The surface covered by this 72-residue minibinder lay mostly along helices of its target, a SnoaL-like domain-containing protein, and combined hydrophobic side chains with small polar and charged ones. All structures and binding outcomes described here were predicted by computation, not measured.

Target sequence: MPKANLEIIRSTYEGSASSNAKHLAEALSEKVEWTEAEGFPYGGTYIGVEAIMENVFSRLGSEWNDYKASVNMYHEVSGKDVIIAEGMYSGVYKDTGKSFEAEFVHVWQLENGKIVKFKQYVDSHLVREAMKS

Starting binder sequence: SIEKKVVKKLLKFFKKNNPKAFKHFKGLAKELKEEGKVNKKILFFAVNAVLAEHGFPLELYKEAFAIIHQIP

Backbone model:
Amino acid sequence: MPKANLEIIRSTYEGSASSNAKHLAEALSEKVEWTEAEGFPYGGTYIGVEAIMENVFSRLGSEWNDYKASVNMYHEVSGKDVIIAEGMYSGVYKDTGKSFEAEFVHVWQLENGKIVKFKQYVDSHLVREAMKS
Amino acid sequence: SIEKKVVKKLLKFFKKNNPKAFKHFKGLAKELKEEGKVNKKILFFAVNAVLAEHGFPLELYKEAFAIIHQIP
Repeated sequence: MPKANLEIIRSTYEGSASSNAKHLAEALSEKVEWTEAEGFPYGGTYIGVEAIMENVFSRLGSEWNDYKASVNMYHEVSGKDVIIAEGMYSGVYKDTGKSFEAEFVHVWQLENGKIVKFKQYVDSHLVREAMKS
Repeated sequence: SIEKKVVKKLLKFFKKNNPKAFKHFKGLAKELKEEGKVNKKILFFAVNAVLAEHGFPLELYKEAFAIIHQIP
């Protein structure tokens, strides 16, 4: 049976880091539109996996220790292939050694079991405060 | 195949730089091979997860990604 959209999205958050990464890679459409909030350090819209990896995930991995997104609640949008995840980021910025916690909302849009759009909303002030000397 | 050659280069890269990351990636690569899921997209995400978990610096991210970019 095909996986429900909620099951697909949960599998990108709730396992080990490598399991989550594998599941996300499998679920992303080739031309996914991935939007990080404008105020976020890596803000912008990136098209496709290579752009997302170079501009977002590798930056988070290399510039932060223990960067984690923990979901508190999922919402299924009635009548649409949209999943909303809300939760808390945490991490430590390597250059300052400062930690942060910031609330986020992620909006996932799918088509035929593939992620076609992602949009991040986050309290970017809290993130940027950790980056200040 | 080019994918198999790239995985071999990635194994050498991790073995040179971090024994714990090497063990981690070796296990992950075995799982991906058994599932028939060794491709450029999955390798980027799998390698990034290993690099992040084991605290790799940016220049080593660049080196690892350059290896993956050898897949067309």

The first candidate changed binder tyrosine 61 to phenylalanine, in helix 4. Introducing this mutation raised the predicted affinity over the starting design. Tyr61 had rested against target Ser58, Gly61 and Ser62 and hydrogen-bonded to the Gly61 backbone. Phe61 lost that bond and the Ser58 contact but stayed against Gly61 and Ser62. Elsewhere, binder Ala52 met target Gly61, while binder Leu28 left target Ser18. A plain ring may suit this spot because it avoids the cost of partly burying a hydroxyl. This candidate became the current lead.

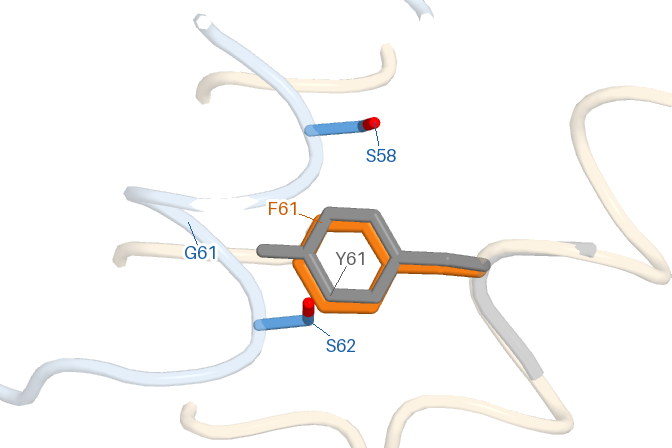
Tyrosine 61 to phenylalanine, with the old side chain in gray, the new one in orange, and target Ser58, Gly61 and Ser62 in blue. The close-ups each come from a single predicted structure, whose polar contacts are dashed; the text follows the consensus of the predictions, so the two can differ.

After leucine 58 to lysine, also in binder helix 4, predicted binding improved. Both side chains lay against target Ser62, and the only other difference was that binder Phe44 lost contact with target Glu50, so the contacts did not explain the gain. The mutation joined Phe61 in the current lead.

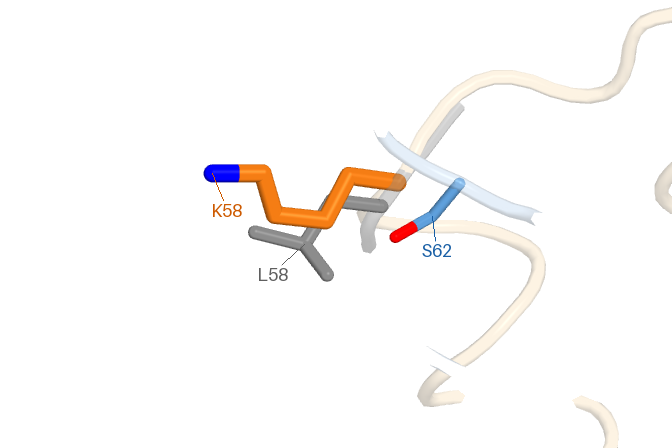
Leucine 58 to lysine, beside target Ser62.

With alanine 46 to valine, in binder helix 3, modelled engagement of the target intensified. Ala46 had only grazed target Ala21, whereas Val46 settled against target Lys22. Binder Leu28 regained target Ser18, although binder His24 lost a hydrogen bond to that serine and binder Glu31 lost a salt bridge to Lys22. The stem of a lysine is nonpolar, and valine's compact branch plausibly filled a small space beside it. Val46 was carried forward with Phe61 and Lys58.

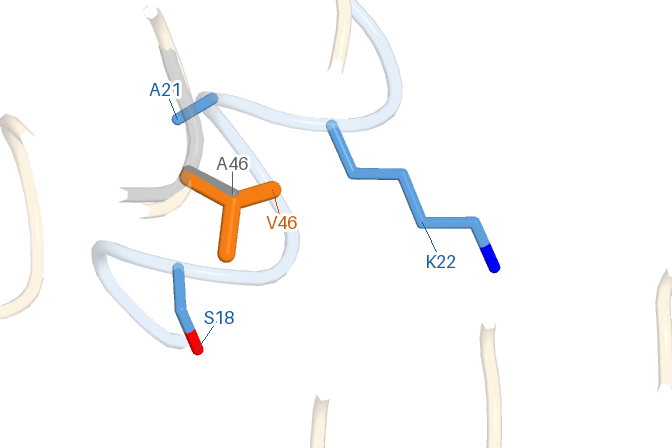
Alanine 46 to valine, with target Ser18, Ala21 and Lys22.

Versus the current lead, the candidate with lysine 58 to glutamine was predicted to be about as good a binder. In the lead, binder Lys58 now touched target Glu63 as well as Ser62, while glutamine reached only Ser62. This suggested that neither the positive charge nor the Glu63 contact counted for much. Lysine stayed.

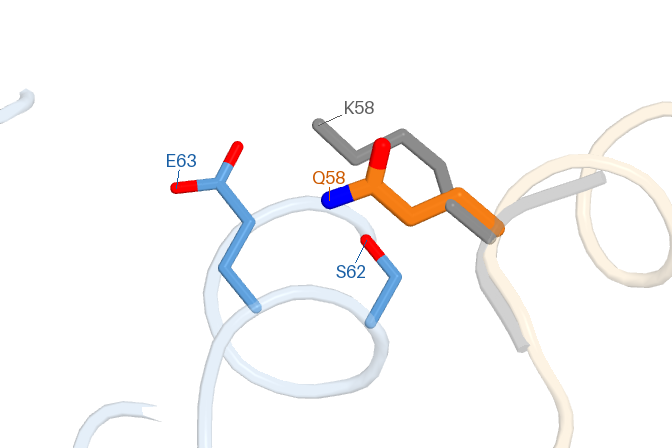
Lysine 58 to glutamine, with target Ser62 and Glu63.

Phenylalanine 44 to histidine, in binder helix 3, was expected to leave binding much as it was. Either ring leaned on target Met53. With histidine, binder Lys40 lost its salt bridge to target Glu50 and binder Phe65 drew away from Met53, at no evident cost. A smaller, more polar ring seemed adequate here, but it was not adopted.

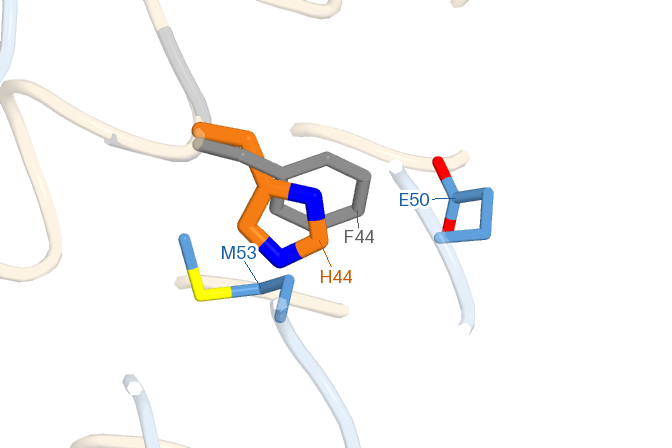
Phenylalanine 44 to histidine, with target Glu50 and Met53.

Mutating glutamate 35 to aspartate, in binder helix 2, kept the predicted affinity about level. Glu35 had formed a salt bridge with target Lys22, which aspartate, a methylene shorter, could hardly reach. Exposed salt bridges often contribute little because water competes for both charges, and that may have applied here. The current lead kept glutamate.

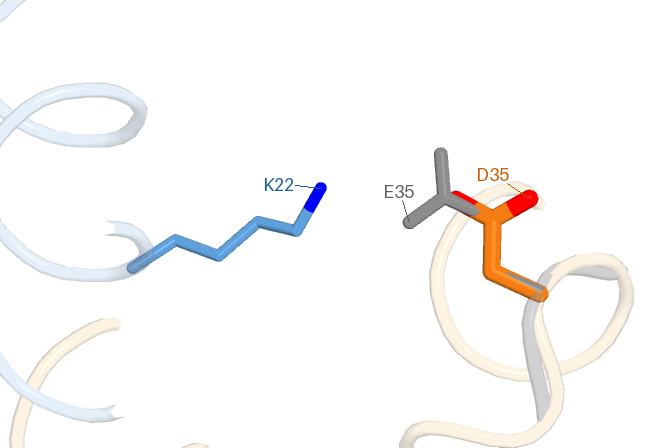
Glutamate 35 to aspartate, beside target Lys22.

Computed binding after histidine 24 to glutamine, also in binder helix 2, was essentially unchanged. Both residues merely brushed target Ser18, so there was probably little to lose at this position. Binder Ala49 also slipped off Ser18 without a visible penalty. The mutation was set aside.

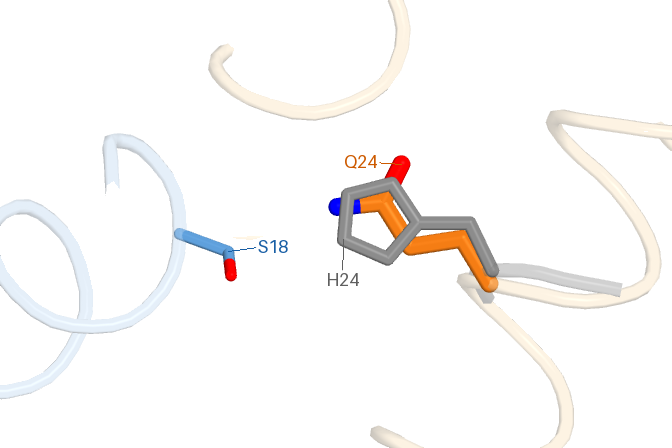
Histidine 24 to glutamine, beside target Ser18.

With alanine 52 to serine, in binder helix 3, predicted engagement persisted at about the same level. Ser52 preserved alanine's contact with target Gly61 and added a hydrogen bond to its backbone. A hydroxyl must give up bonds to water to make such a bond, and the exchange may have come out even. Alanine was retained.

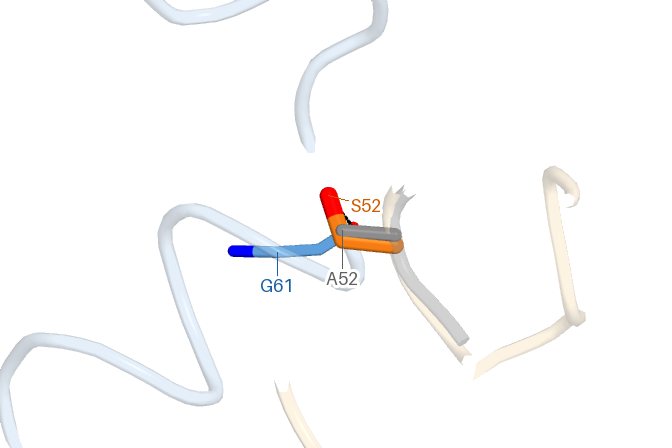
Alanine 52 to serine, beside target Gly61.

Compared with the current lead, glutamate 53 to arginine, in binder helix 3, gave a roughly equal binder in the model. Glu53 had skimmed target Ala17, and arginine found no lasting partner on the target. The position appeared too peripheral for a charge reversal to matter, and the lead stood.

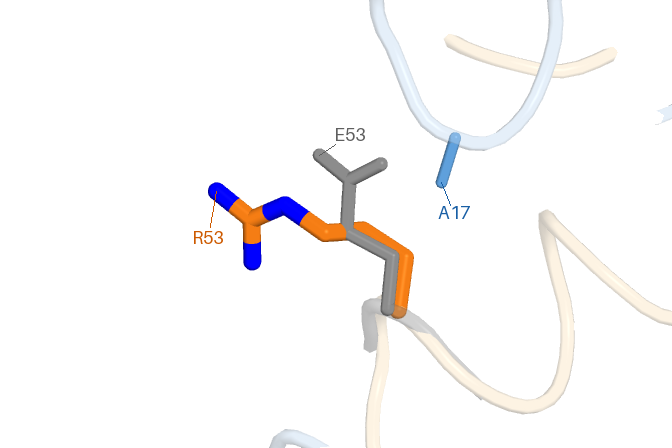
Glutamate 53 to arginine, with target Ala17.

Lysine 8 to glutamate, in binder helix 1, was expected to make little difference to binding. Neither side chain made sustained contact with the target, which probably explained why either charge was acceptable. Lys8 remained.

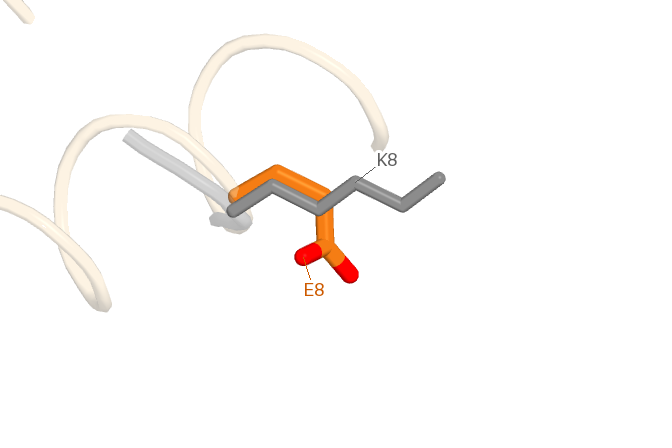
Lysine 8 to glutamate, with no target residue near enough to be drawn.

Introducing valine 46 to tyrosine into binder helix 3 lowered the predicted affinity. Tyr46 still met target Lys22 and extended to Ser18, but binder Leu32 lost its hold on Lys22 and binder Ala49 its hold on Ser18. The large ring seemed to crowd its neighbors away from the target. Taken with the alanine result, this pointed to a space of limited size that valine filled comfortably. The current lead kept Val46.

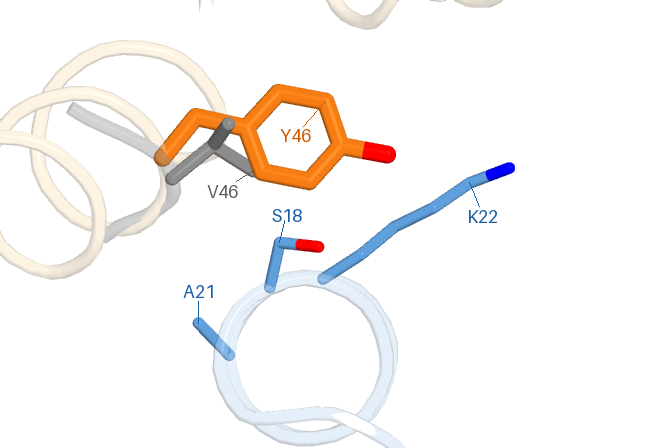
Valine 46 to tyrosine, with target Ser18, Ala21 and Lys22.

After phenylalanine 22 to tyrosine, in binder helix 2, modelled binding was about the same. Neither ring engaged the target consistently, so the added hydroxyl presumably had nothing to offer the interface. The mutation was not carried forward.

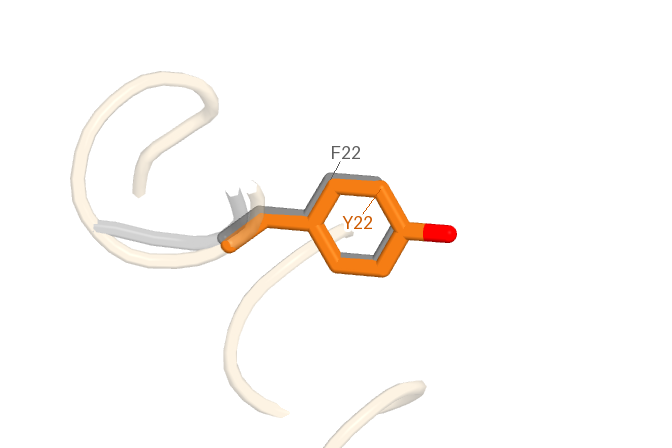
Phenylalanine 22 to tyrosine, with no target residue close enough to show.

Engagement by the candidate with glutamate 53 to tryptophan was predicted to hold steady. Despite its broad ring, binder Trp53 made only the same glancing contact with target Ala17 as glutamate had. Added hydrophobic area generally helps only when it becomes buried, and little of it seemed to be. Glu53 stayed.

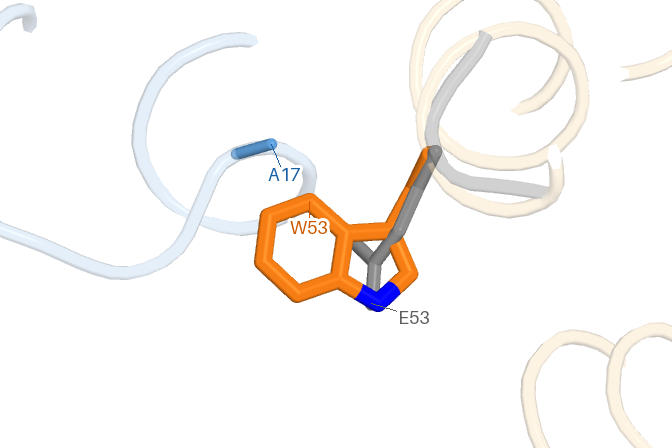
Glutamate 53 to tryptophan, with target Ala17.

Against the current lead, alanine 49 to serine, in binder helix 3, was computed to bind about equally well. Ala49 had nestled against target Ala17 and Ser18, while Ser49 made only faint contact with those residues and target Ala21. Close packing by this small side chain was apparently dispensable. The lead was left as it was.

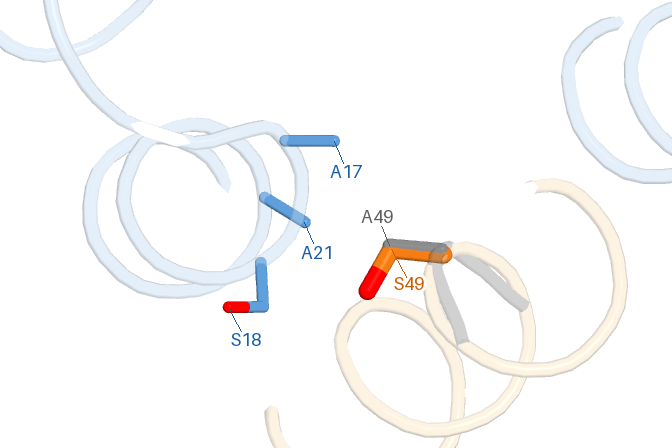
Alanine 49 to serine, with target Ala17, Ser18 and Ala21.

Lysine 58 to leucine, which restored the binder's starting residue, was expected to leave binding roughly as it stood. Leucine kept target Ser62 and let go of Glu63, as glutamine had. Lysine's earlier advantage over leucine therefore did not reappear with Val46 present. It may have depended on the surrounding sequence, but the contacts gave no clear reason. Lys58 was retained.

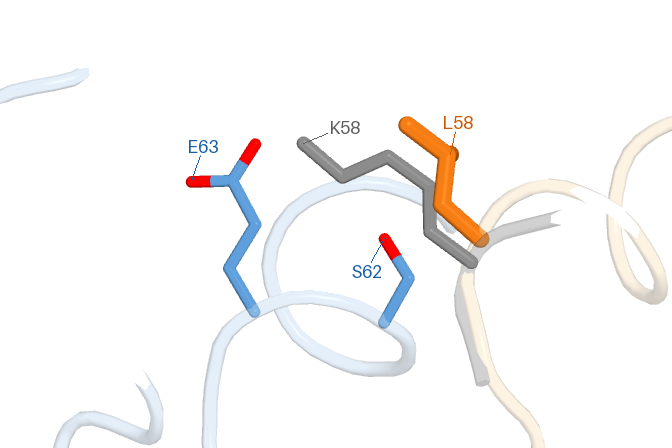
Lysine 58 to leucine, with target Ser62 and Glu63.

Predicted binding after lysine 40 to arginine, in binder helix 3, was effectively unchanged. Each residue formed a salt bridge with target Glu50, so the two positive side chains appeared interchangeable. The current lead kept lysine.

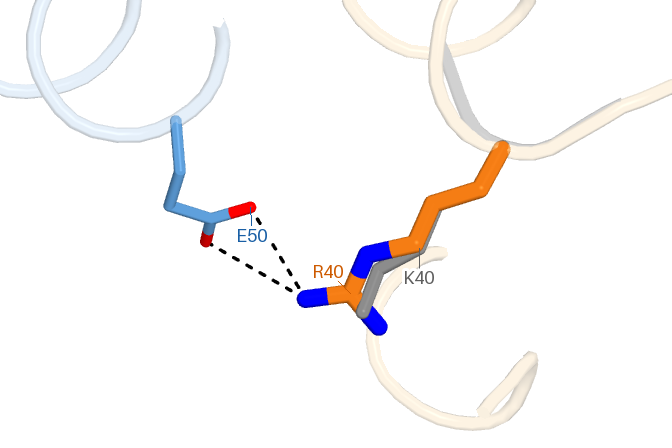
Lysine 40 to arginine, beside target Glu50.

The best design overall combined tyrosine 61 to phenylalanine, leucine 58 to lysine and alanine 46 to valine. It was predicted to bind far better than the starting design, and its interface was modelled with confidence.

Final binder sequence: SIEKKVVKKLLKFFKKNNPKAFKHFKGLAKELKEEGKVNKKILFFVVNAVLAEHGFPKELFKEAFAIIHQIP

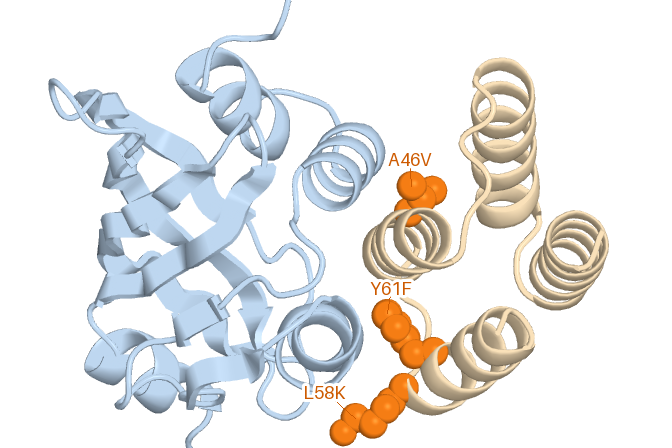
The whole final complex, with the target in pale blue, the binder in pale orange and the side chains that differ from the start as orange spheres.

For this target, the predictions favored a binder whose helix 3 covered the hydrophobic patch. Binder Phe45 lay among target Ala21, Leu24, Ala25, Leu28, Val49, Met53 and Phe57, with binder Phe44, Asn48 and Phe65 also against Met53. Binder Lys41 hydrogen-bonded to the target backbone at Ala25 and Leu28, and Asn48 did so at Phe57. Of these binder positions only 44 was varied, so the importance of the others was inferred from structure alone. Around them, binder Glu35, Lys37 and Lys40 paired with target Lys22, Glu26 and Glu50 respectively, although the bridges from 35 and 40 could each be lost with little predicted effect.

The clearest predicted preferences in the binder were a compact hydrophobic side chain such as valine at 46, beside target Lys22, and phenylalanine over tyrosine at 61, against target Gly61 and Ser62. Lysine was a reasonable choice at binder position 58, though glutamine and leucine matched it in the final background, and either alanine or serine served at 49 and 52. Mutations at the peripheral or noncontacting positions 8, 22, 24 and 53 brought no predicted gain. The change the predictions argued against was a bulky ring at 46, which reached more of the target at the expense of its neighbors' packing.